Q: The target is 2-amino-4-hydroxy-6-hydroxymethyldihydropteridine diphosphokinase from Actinomycetes: MSRAVLSLGSNLGDRLGFLNSVITALRPVAVSSVYETKAWGVEDQPDFLNAVCVVDDPARDHWAWLRAGQELERAAGRVRERRWGPRTLDVDVVTVDDVRSDDPELLLPHPGTPERASVLIPWLEIEPDAVLPGHGPIADLLAALPDEGVHRRPDLQLG

The starting design is an 85-residue minibinder: GISERDRRIDRPKLRMLYELIGGDPEARAALDEIERLLERGDIESYKRINRILFELKEAYPQFRQPIDALMAKAHANLQRLQAQQ

Here is the predicted structure of the unmutated complex.
Amino acid sequence: MSRAVLSLGSNLGDRLGFLNSVITALRPVAVSSVYETKAWGVEDQPDFLNAVCVVDDPARDHWAWLRAGQELERAAGRVRERRWGPRTLDVDVVTVDDVRSDDPELLLPHPGTPERASVLIPWLEIEPDAVLPGHGPIADLLAALPDEGVHRRPDLQLG
Amino acid sequence: GISERDRRIDRPKLRMLYELIGGDPEARAALDEIERLLERGDIESYKRINRILFELKEAYPQFRQPIDALMAKAHANLQRLQAQQ
């Protein structure tokens, strides 16, 4: 029985459609705007579309959220991927309530979060008072990061 | 230019990867190359570290979270170096 924050990303194919597939399947209680970020350190990759959503389902625990994301990723990946770089869909579990997990397959909170503006910016939009367990308010985490060139795409909408 | 501690990586997560995938000789070689690149610690070295980590994530998607943490730290270090000059 849990509430999860999920981070969504795509830089291959119908990027918005892949993000929307998560919205359709999981019916989140909150969904951020769509943001665009440059693929990190690689000049030839397409930019990522990123968003954050909040899901709440009394029938799901933290492993169930991981498995749901993995199923959606597999569905998005049924188109033959040939490449090592671009991703059709990433669904990352950022938090599940206050759960702490050291399992290498489901670290909670997601360990990259404190340093990723592509997660913090859309999350702050929909939960301005959110706290990352063990790290503090996400507003403070974002304020400590340099400008990473994350920009909102108001022309693209989820839902 | 900057000290080795400024080039730091998330050592617990790197050790975790050595334990989880270091039995595969190709993965071990990739992790060892990351260690050598950390000694250089320049902008190009961090770009290469991120490429290696991305390839490891493709090979070991079940461990993408510790790999993502390493990539986030490498990116933060790269940004710091770029801001200096």

How does it sit?

A: All structures and binding outcomes here are computed, and none has been measured. Binder helix 4 supplies most contacts: R64 pairs with target E73 and D92, Q65 nestles against target L106, L107, H110 and P111, and H75 meets target W40. Helix 1 rests on the target loop around P104 and L107, and helix 3 on the loop around W84.

Q: Is there any binding benefit from A72W?

A: Yes, a predicted benefit, so this becomes the incumbent. The helix 4 alanine only grazes target W40, E115 and R116, while tryptophan packs against all three, plausibly filling spare room. Binder N50 and M71 also gain contacts, though D68 loses a salt bridge and H75 a hydrogen bond.

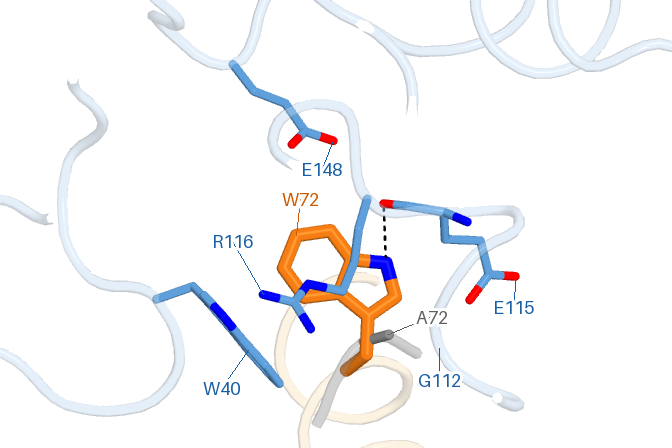
A72W beside target W40, E115 and R116, with the old side chain gray, the new one orange and target residues blue. Each close-up shows one of several predicted models, with close polar atoms joined by dashes; a bond that most other predictions lack is treated as absent in the text.

Q: Where does K57R belong: stronger binder, weaker binder or no change?

A: No change is predicted, and the incumbent stays. The helix 3 lysine has no lasting contact. Arginine pairs with target D90 but approaches positive target R87, which loses its bridge to binder E58. These effects may cancel.

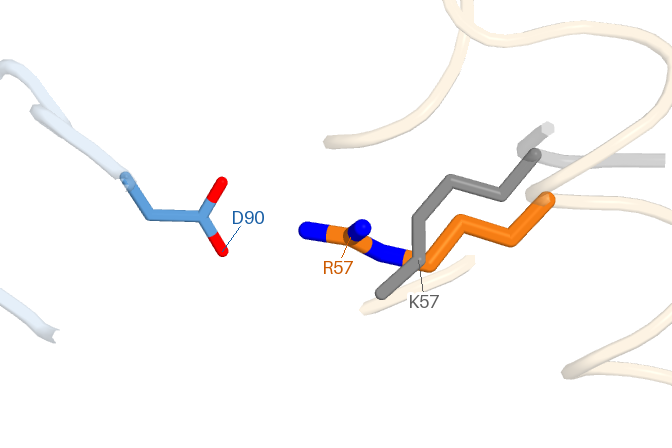
K57R beside target D90.

Q: True or false: F54Y, E58W, Q65L and D68W together outperform the incumbent.

A: False, they are predicted to underperform. On helix 3, Y54 adds hydrogen bonds to the target backbone, while W58 trades a bridge with target R87 for packing. On helix 4, W68 still meets target H110, and L65 keeps glutamine's packing but cannot make its hydrogen bond to the backbone of target L107. Lost polar pairing may matter, but no edit is isolated.

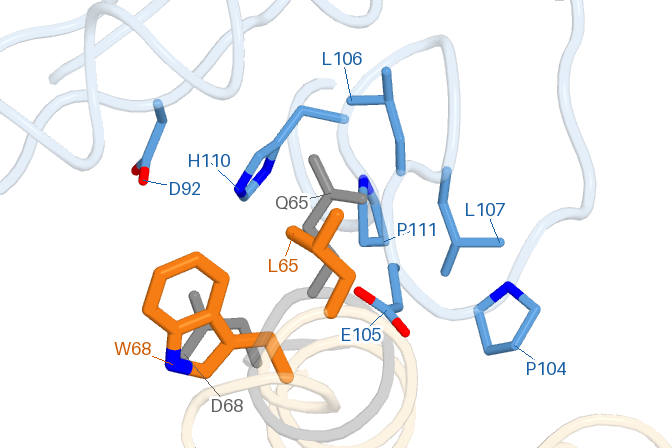
Q65L and D68W near target D92, L107 and H110.

Q: What is the verdict on R51M, F54H, D68M and M71Y?

A: Unfavourable; predicted binding goes down. Binder positions 51 and 54 let go of target W84, 54 also leaves target V42, and 68 leaves target H110. Y71 merely retains contact with target W40, so thinner packing is a likely cause.

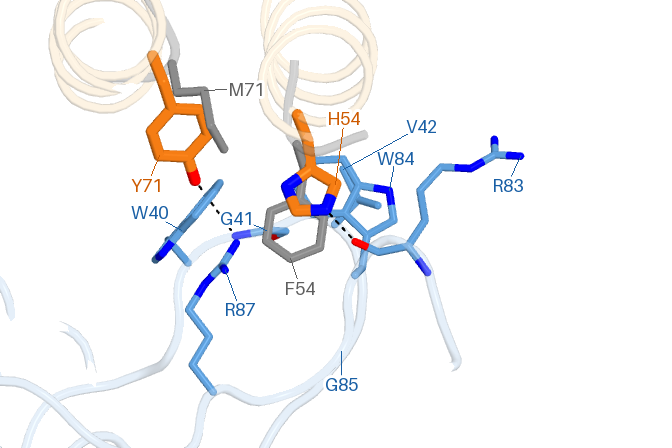
F54H and M71Y near target W40, V42 and W84.

Q: Do M71W and W72M make the binder stick better?

A: No, modelled binding is worse. On helix 4, W71 meets target W40 as methionine does, but M72 keeps only target R116, giving up W40 and E115. A ring at the neighbouring position apparently does not compensate.

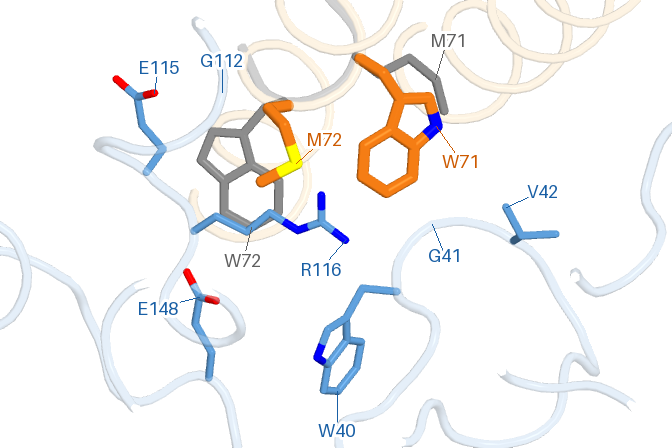
M71W and W72M near target W40, E115 and R116.

Q: Does combining K47Y, E58D, F63D and R64A raise, lower or preserve binding?

A: It lowers predicted binding sharply, leaving no reliable pose. In the incumbent, K47, E58 and R64 form salt bridges, and loop residue F63 lies against target P104 and E105. Losing any of these could contribute.

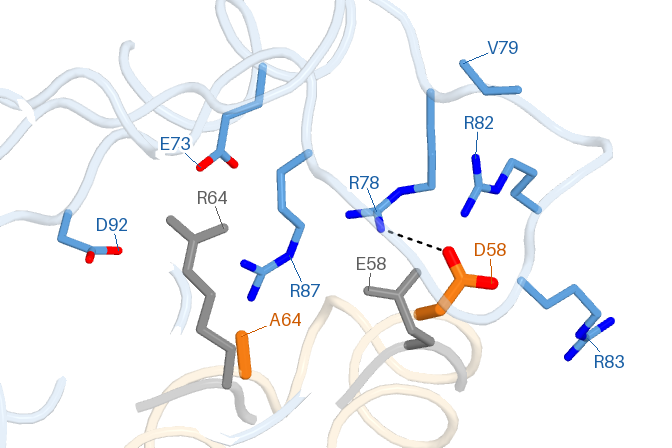
E58D and R64A with target E73, R87 and D92.

Q: Does H75R bring any benefit?

A: No benefit and no harm are predicted, so it is not kept. The helix 4 histidine skims target W40 and G41. Arginine settles against that tryptophan, but binder M71 and W72 lose it, suggesting an even exchange.

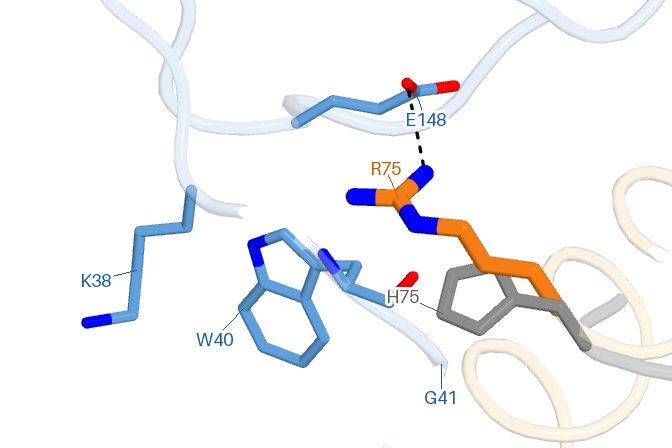
H75R beside target W40 and G41.

Q: Stronger, weaker or unchanged with E55W, E58Y, Q65D and W72K?

A: Much weaker in the prediction, with no trustworthy placement. The edits replace helix 3 residues touching target W84 and R87, and put charges at two packed helix 4 positions. Burying those charges could be costly, but no new contacts can be read.

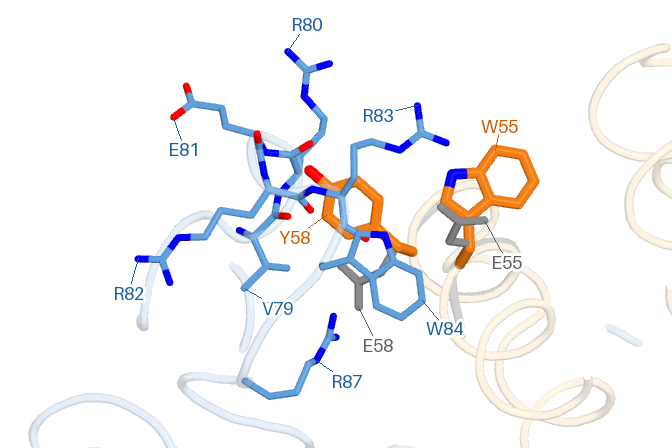
E55W and E58Y, laid onto the earlier design's pose, near target R83, W84 and R87.

Q: True or false: K13R, D68K, W72A and H75Y together beat the incumbent.

A: True, as predicted binding improves, and this becomes the incumbent. Binder D68 sits beside negative target D92, whereas K68 bridges to target D90 and D92 and touches W40, despite nearby positive R116. On helix 1, R13 exchanges lysine's packing for a bridge to target E115 and a hydrogen bond to the P111 backbone.

Binder Y75 lies against target W40 and G41, which histidine only brushes. The restored A72 leaves target W40 but keeps E115 and R116. Better charge matching is a plausible explanation, though the credit belongs to the set.

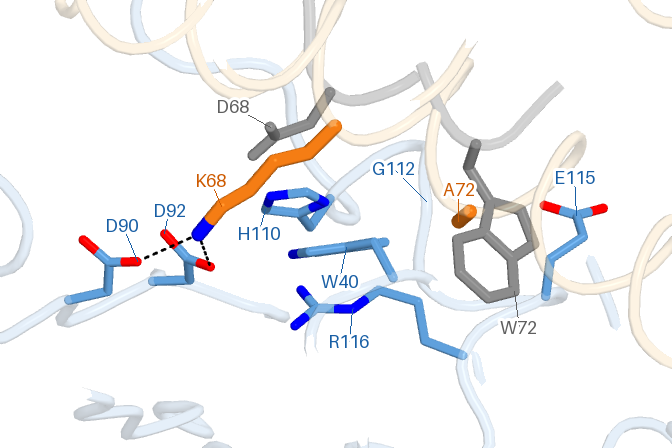
W72A and D68K near target W40, D90, D92 and R116.

Q: What verdict does R64L get?

A: Strongly unfavourable; predicted binding plunges and the pose becomes uncertain. This helix 4 arginine bridges target E73 and D92 and hydrogen-bonds to the V91 backbone. Leucine can do neither, which suggests that this network anchors the binder.

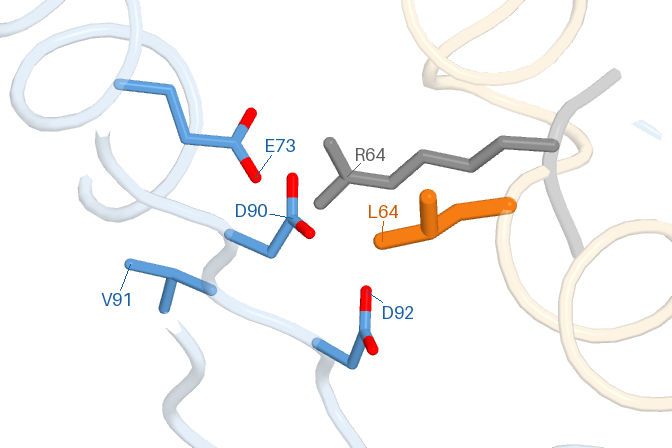
R64L with target E73, V91 and D92.

Q: Does M16F help it stick?

A: No, expected binding stays roughly level, and methionine remains. Both side chains reach from helix 1 to target L107, so the ring finds no new partner. Elsewhere, binder K47 loses its bridge to target E43.

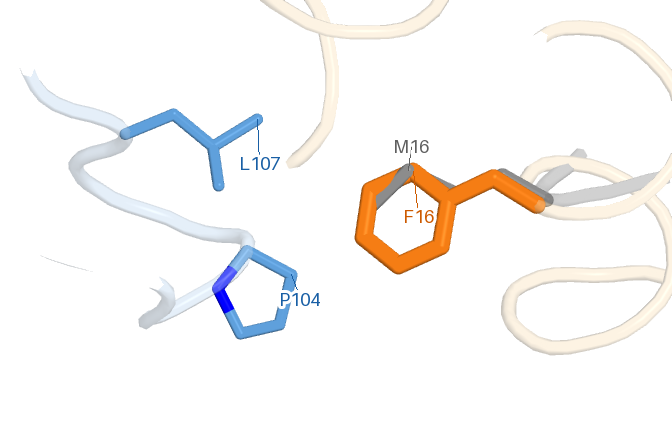
M16F beside target P104 and L107.

Q: Do L78V and R80K raise, lower or preserve binding?

A: They lower it greatly in the model. On helix 4, V78 loses leucine's faint touch on target G41. K80 keeps the charge but loses arginine's hydrogen bond to the target A144 backbone and its packing against P146. Binder R13, N50 and Q65 also shed contacts, so these conservative edits may shift the wider interface.

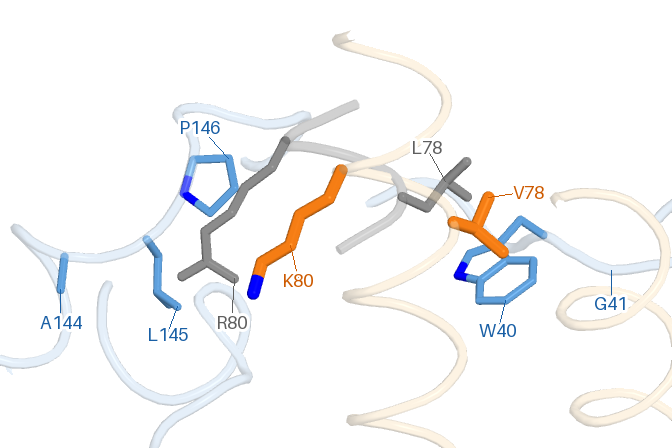
L78V and R80K near target G41, A144 and P146.

Q: Any benefit from R64Y with K68A?

A: None. The pair is a large predicted liability and yields no dependable pose. It removes both helix 4 charges facing target E73, D90 and D92. That fits the R64L round, without revealing the separate cost of K68A.

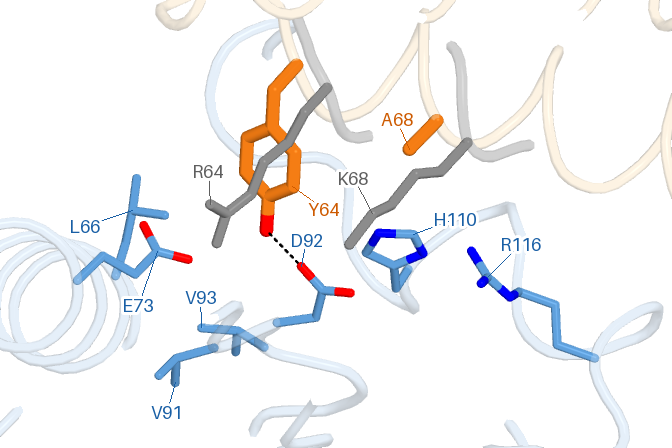
R64Y and K68A with target E73, D92 and R116.

Q: How would you sort M16F with Q62Y: stronger, weaker or unchanged?

A: Far weaker by prediction, with its placement unresolved. Binder loop residue Q62 rests against target E105 in the incumbent. Since M16F alone is neutral, suspicion falls on the bulky tyrosine or on the combination.

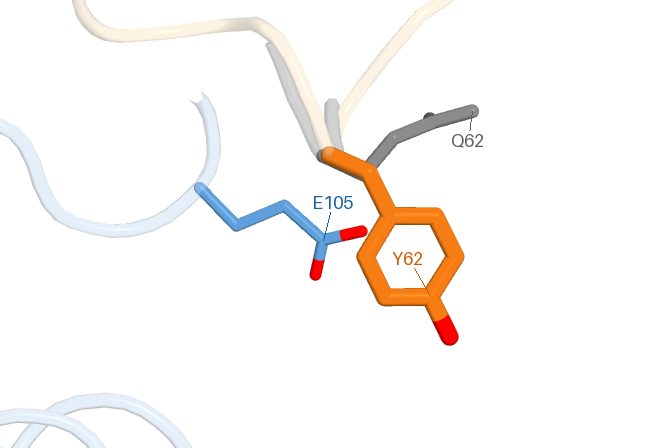
Q62Y, laid onto the earlier design's pose, beside target E105.

Q: True or false: E58D with A59E outperforms the incumbent.

A: True, it is predicted to bind better, and both helix 3 edits are kept. Binder E58 grazes target P86, D58 only grazes target G85, P86 and R87, and position 59 has no stable contact either way. The contacts do not explain this gain.

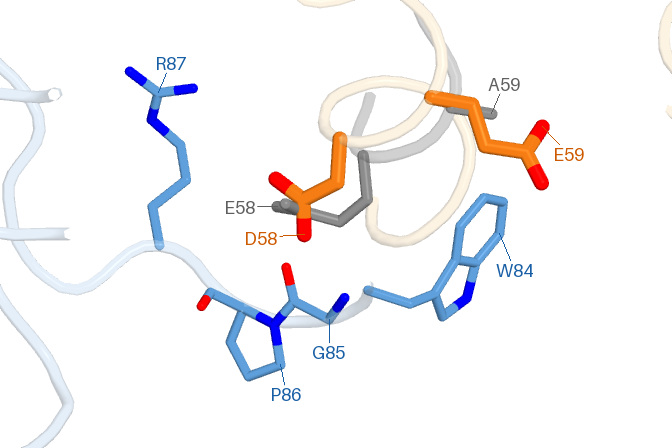
E58D and A59E near target G85, P86 and R87.

Q: Which design is best overall?

A: That one, carrying K13R, E58D, A59E, D68K and H75Y relative to the start. It has a confidently modelled interface and far better predicted binding than the starting design: GISERDRRIDRPRLRMLYELIGGDPEARAALDEIERLLERGDIESYKRINRILFELKDEYPQFRQPIKALMAKAYANLQRLQAQQ

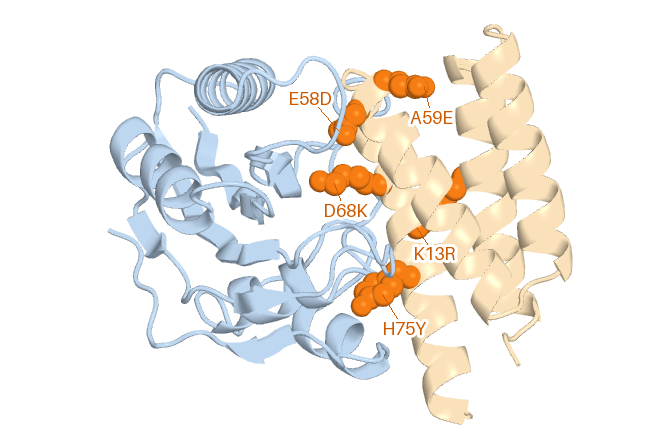
The final complex, with the target pale blue, the binder pale orange and side chains that differ from the start as orange spheres.

Q: What does this target want from a binder?

A: The predictions favour positive side chains facing target E73, D90 and D92: above all binder R64, with K68 supported only in combinations. They also favour arginines at binder 13 and 80 and glutamine at 65, all bonding to the target backbone, though none is tested alone.

Packing comes from binder F54, M71 and Y75 around target W40, and from M16, L20, F63 and P66 along the target's P104 loop. Binder position 72 can suit tryptophan or alanine, apparently depending on its neighbours.

The predictions argue against uncharged replacements for binder R64, tyrosine at 62, shortening 78 and 80 together, and trading several polar contacts for hydrophobic bulk.